# Tuning a minibinder against a clostridial anti-sigma regulatory factor

The target is an anti-sigma regulatory factor from Clostridia.

Target sequence: MEGVSDNIELVLPFKAGYVSVARLVASGVGSRIGFDIEAIEDIKVAISEVCNKLVSIGSKVSDCYKIVYSVSEEGLKVTYLCDDPSIKCVFKKESDALAIHIINALMDEVELCTDKHVLSMFKVLERDA

Starting binder sequence: WTRAEVRERLFRQLAASVLEDVRTNPDHDQVLRDAEAVALVVFARYSRADHDESVRRILAIVREAIQ

Computed backbone of the complex, before any changes:
Amino acid sequence: MEGVSDNIELVLPFKAGYVSVARLVASGVGSRIGFDIEAIEDIKVAISEVCNKLVSIGSKVSDCYKIVYSVSEEGLKVTYLCDDPSIKCVFKKESDALAIHIINALMDEVELCTDKHVLSMFKVLERDA
Amino acid sequence: WTRAEVRERLFRQLAASVLEDVRTNPDHDQVLRDAEAVALVVFARYSRADHDESVRRILAIVREAIQ
């Protein structure tokens, strides 16, 4: 069908009140491409963990961050971006173990620290059994 | 995927994540506390029986790895 993923970009301020918008976009996109309710909930929980962490640390350094929802036949990739170089590798093993475990359990591939992204995570779209 | 299959996949992914903590964190009491806390969150949407079993299984795997 599509050889390249479709991308939906969302730019949000570092404010807790807008985390629900990120979750609503995930629900709409996930439902459109065929995720069931439970997979959508997993994605939404993971999004909340990342967004909540960013809100807690980012409000002083930049106005906004970006989330890219990349849709393909294989599933949904959620990528977080911020221009401020201080917003990198924001999850630390010692203080964020719980959040890291939650994200790793609920998403199928997770990259918590990269040169180019704040974080990326991927949920496999599973076919009818 | 059935709900049981999804639960088993969540279990395997959580287990892999928490077992990495056993390997890298010498404070094994902390590792167990974190594993329990996460398992309670991850499996919260299941029936009490399925939830309790899944939490018990996570803790059992972590305890075995610590020995």
């Amino acid at each position: 069908m599509e050889g390249v993923s479709d991308n939906i970009e969302l730019v949000l301020p570092f404010k807790a009140g807008y985390v629900s918008v990120a979750r609503l976009v995930a629900s709409g996109v996930g439902s459109r491409i065929g995720f069931d309710i439970e997979a959508i909930e997993d994605i939404k929980v993971a999004i909340s963990e990342v967004c909540n962490k960013l809100v807690s640390i980012g409000s002083k350094v930049s106005d906004c961050y970006k989330i890219v929802y990349s849709v393909s036949e294989e599933g949904l990739k959620v990528t977080y971006l911020c221009d401020d170089p201080s917003i990198k590798c924001v999850f630390k093993k010692e203080s964020d173990a719980l959040a890291i475990h939650i994200i790793n359990a609920l998403m199928d591939e997770v990259e918590l620290c990269t040169d180019k992204h704040v974080l990326s995570m991927f949920k496999v779209l599973e076919r009818d059994a | 995927w059935t709900r049981a299959e999804v639960r088993e996949r969540l279990f395997r992914q959580l287990a892999a994540s928490v077992l990495e903590d056993v390997r890298t964190n010498p404070d094994h009491d902390q590792v167990l506390r974190d594993a329990e806390a996460v398992a309670l969150v991850v499996f919260a949407r299941y029936s009490r029986a399925d939830h309790d079993e899944s939490v018990r299984r996570i803790l059992a795997i972590v305890r075995e790895a610590i020995q």

All structures and binding effects described here are model predictions, and none is an experimental finding.

## Round 1: E20W

For binding to the target, is E20W an upgrade or a downgrade? A predicted downgrade. Glu20, on the binder's first helix, only grazes the target's Lys93, and tryptophan does no more. Giving up a negative charge near a lysine may be the cost, though such faint contacts don't settle it. The starting sequence remains the working design.

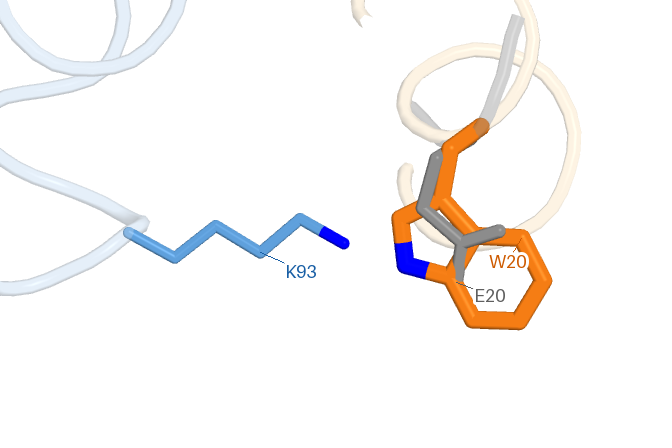
E20W beside the target's Lys93, with the old side chain in gray, the new one in orange and the target residue in blue. Throughout, dashed lines are the polar contacts of just the one model drawn; some don't hold up in repeat predictions, and the text doesn't count them.

## Round 2: W1P

Is this binder improved by W1P? It appears not; predicted binding worsens. Trp1, in the loop that begins the binder, rests against the target's Glu126, while proline hardly reaches it. The small proline ring probably cannot replace the broad surface of tryptophan, so Trp1 stays.

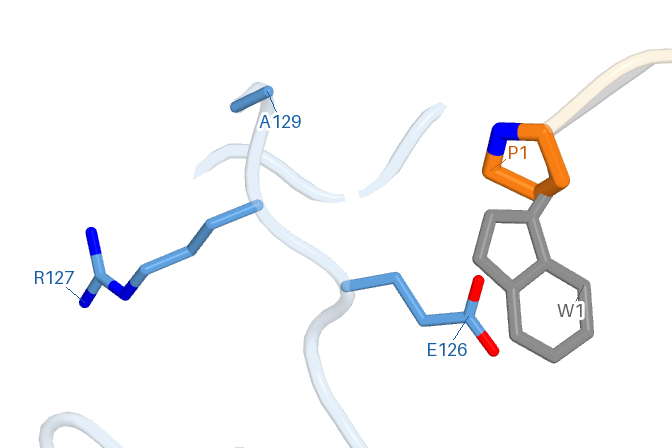
W1P with the target's Glu126, Arg127 and Ala129.

## Round 3: V42A

What does V42A do to complex formation with the target? Complex formation is predicted to be strongly disfavoured. Val42, on the binder's second helix, sits against the target's Ala105. With alanine there, the binder cannot be placed reliably, leaving no new contacts to read. Valine's branches likely fill a nonpolar space that a lone methyl group leaves open. The edit is dropped.

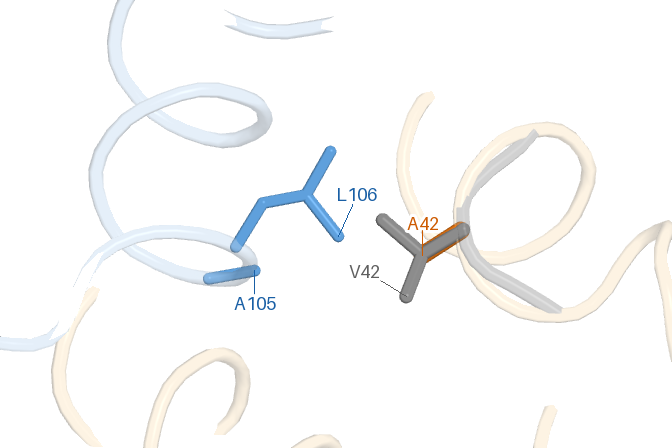
V42A laid onto the earlier design's pose, with the target's Ala105 and Leu106.

## Round 4: S17T

Is the S17T variant an upgrade or a downgrade? A large downgrade in predicted binding. Ser17, on the first helix, nestles against the target's His101 and Asn104 and hydrogen-bonds to both. Threonine keeps the hydroxyl, yet the variant yields no trustworthy bound structure. This suggests a spot too tight for an extra methyl group, and serine stays.

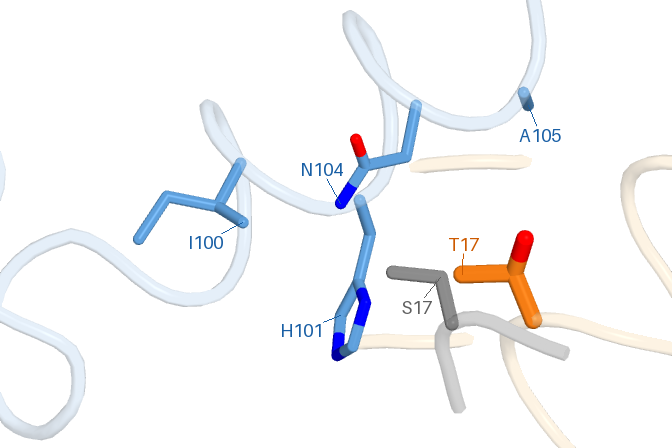
S17T among the target's Ile100, His101, Asn104 and Ala105.

## Round 5: V18N

Does V18N improve the binder? It appears not; modelled binding is far worse. Val18, also on the first helix, leans on the target's His101. With asparagine, the binder's position on the target becomes uncertain. A plausible reading is that the histidine ring needs a nonpolar neighbour here, since an amide is costly to bury without hydrogen-bond partners. Valine is retained.

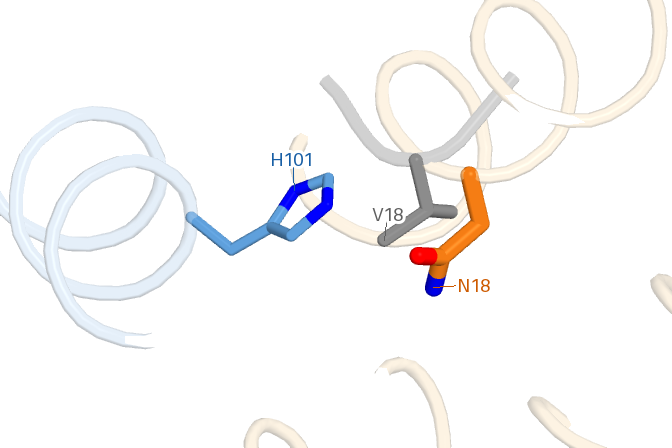
V18N next to the target's His101.

## Round 6: L10K

How does L10K affect complex formation? Complex formation is predicted to be favoured. Leu10, on the first helix, touches the target's Leu106. Lysine preserves that contact and adds salt bridges to the target's Glu38 and Asp42. It seems well suited to this border between nonpolar and acidic surfaces, having a long hydrocarbon stem and a positive tip.

Elsewhere, the binder's Val42 meets the target's Leu106, its Arg45 meets Glu41, and its Tyr46 hydrogen-bonds to Glu38. L10K joins the working design.

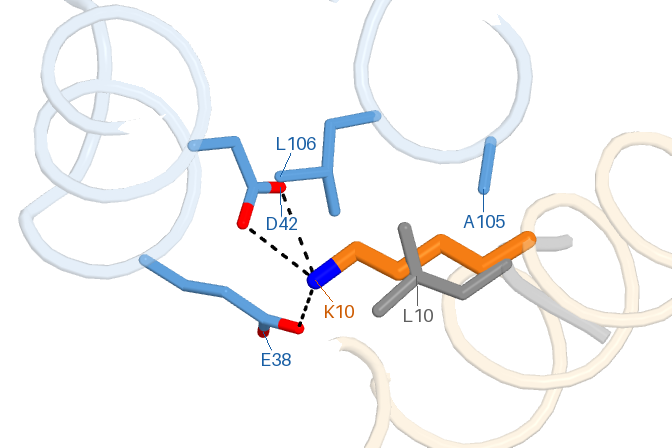
L10K with the target's Glu38, Asp42, Ala105 and Leu106.

## Round 7: Q13F

For binding, is Q13F a step up or down? A large step down, by prediction. Gln13, on the first helix, touches the target's Ala105 and hydrogen-bonds to the backbone of Ala105 and Met107. Phenylalanine still touches Ala105 but cannot make those bonds, and the binder's Asp21 also loses its close fit against the target's His101. Either the missing bonds or the bulky ring could be responsible, and this round alone cannot separate them. Gln13 stays.

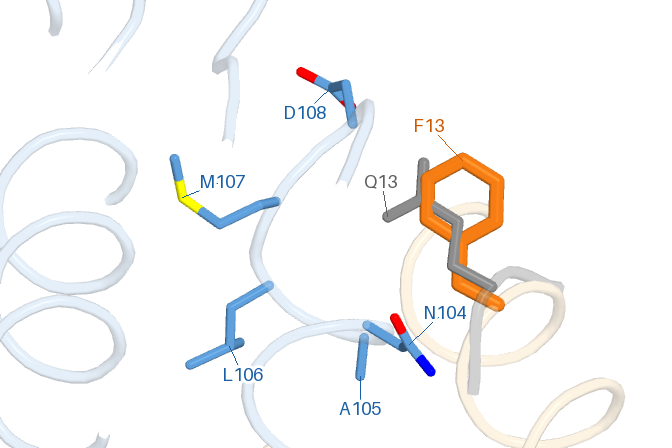
Q13F beside the target's stretch from Asn104 to Asp108.

## Round 8: D21S

Is this binder improved by D21S? It appears so, with better predicted binding. Asp21, on the first helix, presses against the target's His101 and hydrogen-bonds to it. Serine keeps only the hydrogen bond. A small neutral group may supply that bond more cheaply than a carboxylate, which holds water tightly.

The binder's Arg3 also regains a salt bridge to the target's Glu38, while its Arg9 loses one to Glu126 and its Val41 slips off Ile102. The working design is now L10K+D21S.

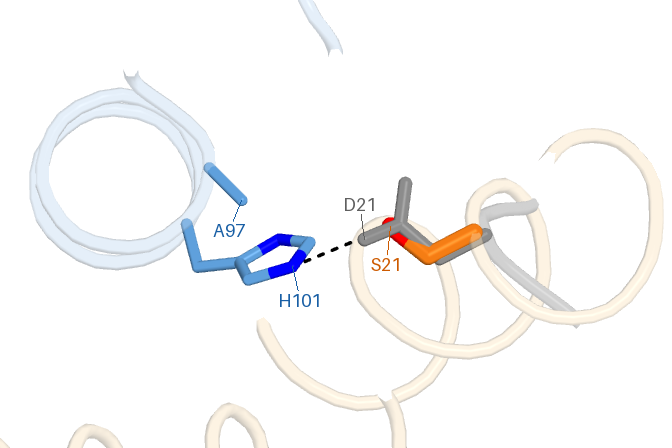
D21S with the target's Ala97 and His101.

## Round 9: Y46R

What happens to complex formation with Y46R? It is predicted to be strongly disfavoured. Tyr46, in the loop after the binder's second helix, lies against the target's Glu38 and hydrogen-bonds to it. Arginine might seem a natural partner for glutamate, but it finds no lasting contact, and the binder's Arg3 loses its bridge to Glu38 too. Tyrosine's shape apparently matters more here than an opposite charge, and it is kept.

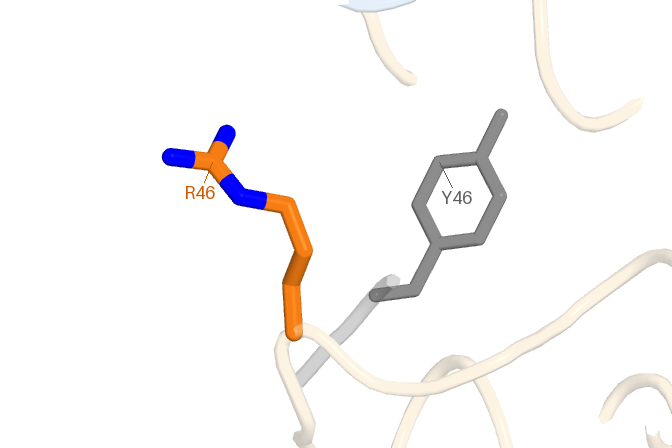
Y46R with the old binder laid onto the new pose and no target residue close enough to draw.

## Round 10: D34E

Is D34E an upgrade or a downgrade for binding? Neither; the prediction is a sideways move. Asp34, on the second helix, touches the target's Leu98, and glutamate does the same. The longer side chain carries the same charge and reaches no new partner, which fits the flat result. The working design keeps Asp34.

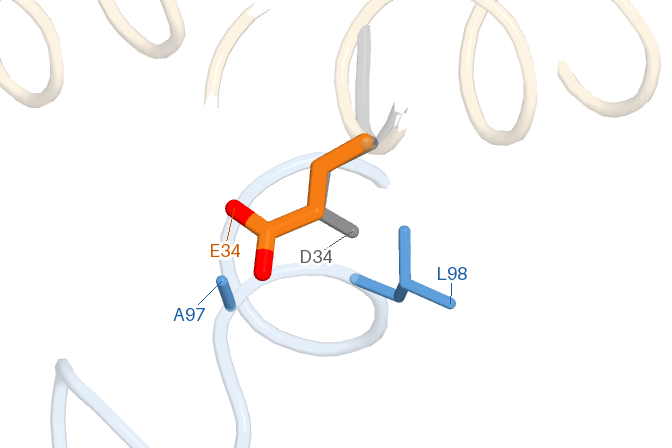
D34E near the target's Ala97 and Leu98.

## Round 11: S17L

Does S17L make this a better binder? It appears not; computed binding worsens sharply. Leucine touches the target's His101, Asn104 and Ala105 but forfeits serine's hydrogen bonds to His101 and Asn104. Along the first helix, Lys10 loses its bridge to the target's Glu38, and Gln13 loses its hold on Ala105.

The second helix gains contacts, Ala37 with the target's Leu98 and Val41 with Ile102, but they seem not to compensate. Leucine's bulk may be disturbing how the first helix sits. The edit is set aside.

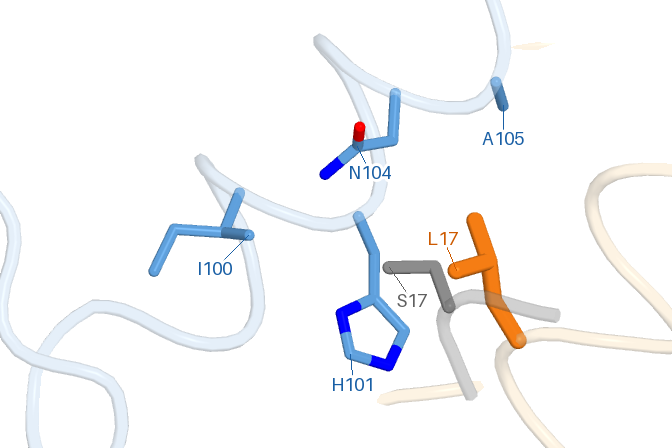
S17L among the target's Ile100, His101, Asn104 and Ala105.

## Round 12: V38A

What is the effect of V38A on complex formation? Complex formation is predicted to be favoured. The binder's Val38, on the second helix, touches the target's Leu98, His101 and Ile102, whereas alanine reaches only His101. Meanwhile, the binder's Arg9 recovers its bridge to the target's Glu126, its Gln30 hydrogen-bonds to the backbone of Glu94, and its Asp34 shifts from Leu98 to Ala97.

The smaller side chain may let the binder settle more comfortably, trading local contact for gains farther away. The working design becomes L10K+D21S+V38A.

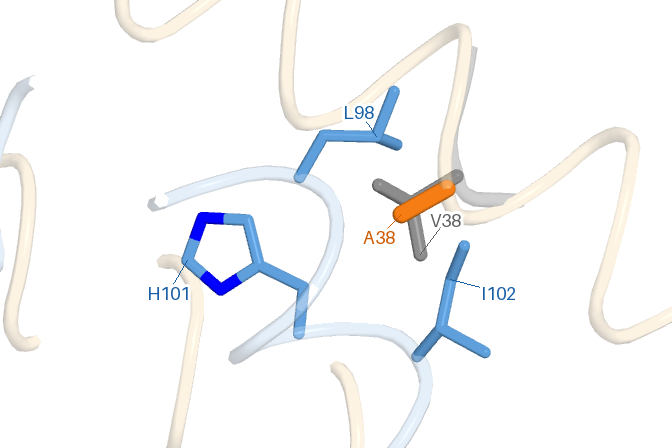
V38A facing the target's Leu98, His101 and Ile102.

## Round 13: S17L

With Ala38 in the binder, is S17L an upgrade or a downgrade? A downgrade in modelled binding. Leucine lies against the target's His101 and Asn104 without serine's hydrogen bonds. The binder also loses bonds to the target's backbone, from Gln13 to Ala105 and Met107 and from Gln30 to Glu94. The penalty is milder than in round 11, but the threonine and leucine results together suggest that position 17 needs to be both small and polar. Ser17 stays.

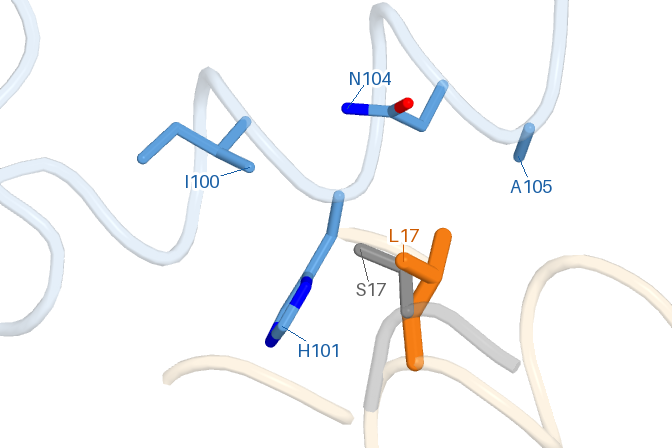
S17L with the target's Ile100, His101, Asn104 and Ala105.

## Round 14: V41Y

Is the binder improved by V41Y? It appears not; predicted binding is about the same. Val41, on the second helix, contacts the target's Ile102, and tyrosine reaches Val45 as well. However, the binder's Arg9 loses its bridge to the target's Glu126, and its Arg45 moves from Glu41 to Glu38. The gains and losses may simply cancel, and the edit is not carried forward.

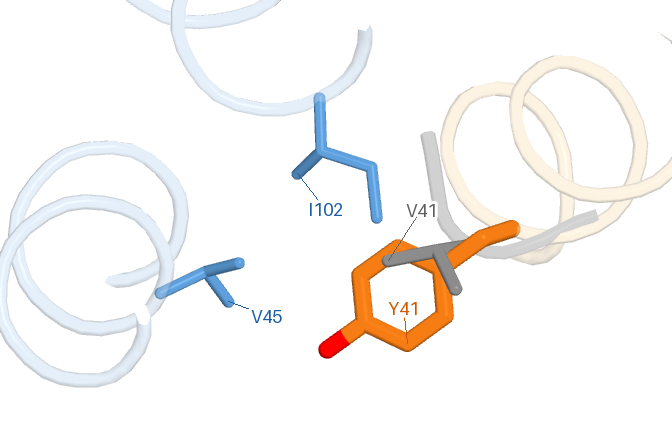
V41Y beside the target's Val45 and Ile102.

## Round 15: Q13S

How does complex formation respond to Q13S? It is predicted to be essentially unaffected. Serine keeps the contact with the target's Ala105 but drops glutamine's hydrogen bonds to the backbone of Ala105 and Met107. This sheds light on round 7: if those bonds are dispensable, phenylalanine more likely suffered for its bulk, although the two edits are made on different working designs. Gln13 remains.

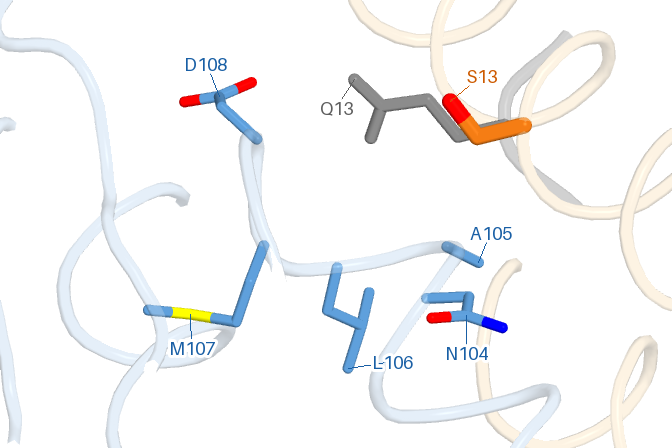
Q13S alongside the target's residues from Asn104 to Asp108.

## Round 16: R3K

For binding to the target, is R3K an upgrade or a downgrade? Neither; it is computed to be a sideways move. Arg3, early in the first helix, forms a salt bridge with the target's Glu38, while lysine finds no consistent partner. The bond from the binder's Gln30 to the target's Glu94 backbone also disappears. Neither link seems essential, though the contacts don't reveal why. The working design keeps Arg3.

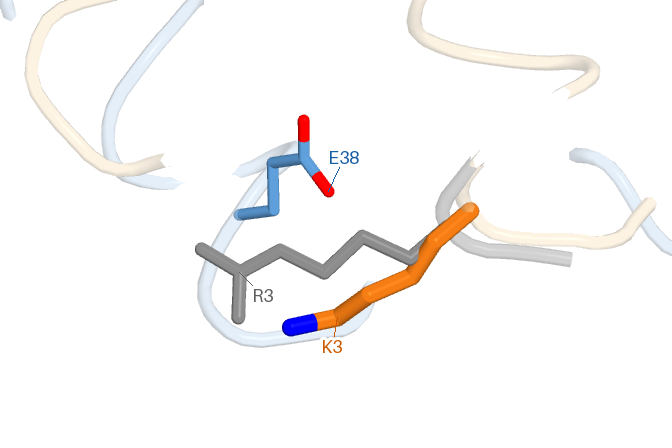
R3K near the target's Glu38.

## Round 17: L40Q

Does L40Q improve this binder? It appears not; predicted binding hardly changes. Position 40 lies on the second helix, and neither leucine nor glutamine makes sustained contact with the target. That probably explains why swapping a nonpolar side chain for a polar one matters so little here. Leu40 stays.

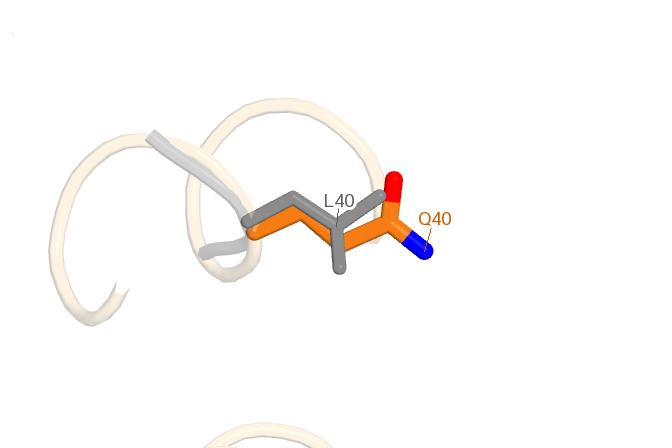
L40Q, with no target residue near enough to draw.

## Round 18: V41K

What does V41K mean for complex formation? It is predicted to leave it largely unaffected. Lysine touches the target's Ile102 just as the binder's Val41 does, presumably through its hydrocarbon stem, and adds no salt bridge. With valine, tyrosine and lysine faring alike, this position looks tolerant. The working design is unchanged.

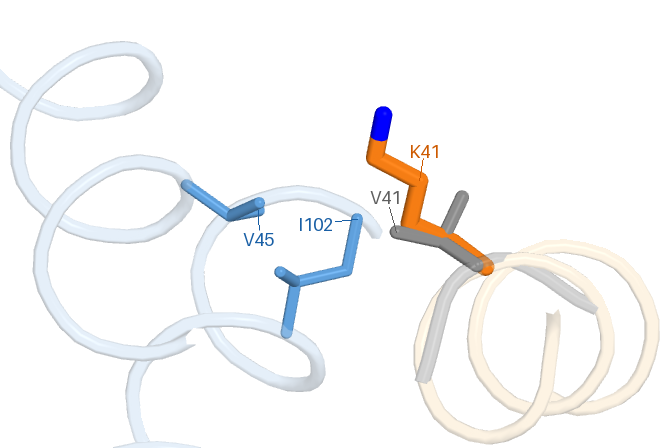
V41K with the target's Val45 and Ile102.

## The best design

The best of the series is L10K+D21S+V38A. It is predicted to bind far better than the starting design, and its interface is modelled with confidence.

Final binder sequence: WTRAEVRERKFRQLAASVLESVRTNPDHDQVLRDAEAAALVVFARYSRADHDESVRRILAIVREAIQ

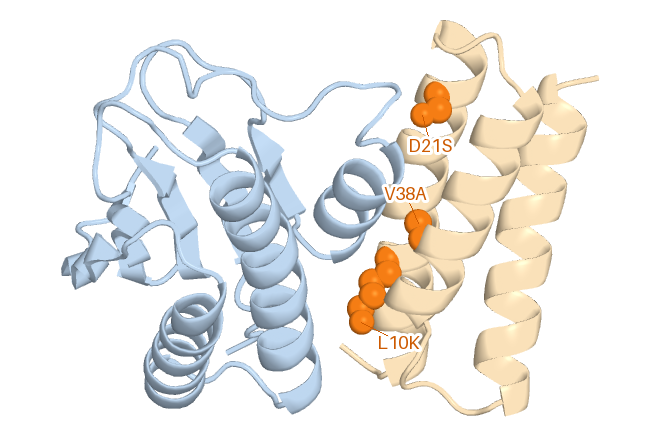
The whole final complex, with the target in pale blue, the binder in pale orange and the side chains that differ from the start as orange spheres.

## What this target wants from a binder

The predictions favour a close fit around the target's helix from Ala97 to Leu106, especially at His101. On the binder, that means small hydrogen-bonding serines at 17 and 21, nonpolar valines at 18 and 42, and alanine at 38. Size has to be judged site by site, since trimming valine to alanine helps predicted binding at 38 and badly harms it at 42.

At the target's acidic Glu38 and Asp42, the predictions favour the binder's Lys10, which bridges to both while touching Leu106, together with its Tyr46 against Glu38. Tryptophan is preferred to proline at binder position 1, beside the target's Glu126. Binder positions 3, 34, 40 and 41 tolerate the replacements tried, and 13 accepts either glutamine or serine.

The changes to avoid in the binder, by these predictions, are extra bulk at 17, an aromatic ring at 13, a polar amide at 18, a smaller side chain at 42, and arginine in place of Tyr46.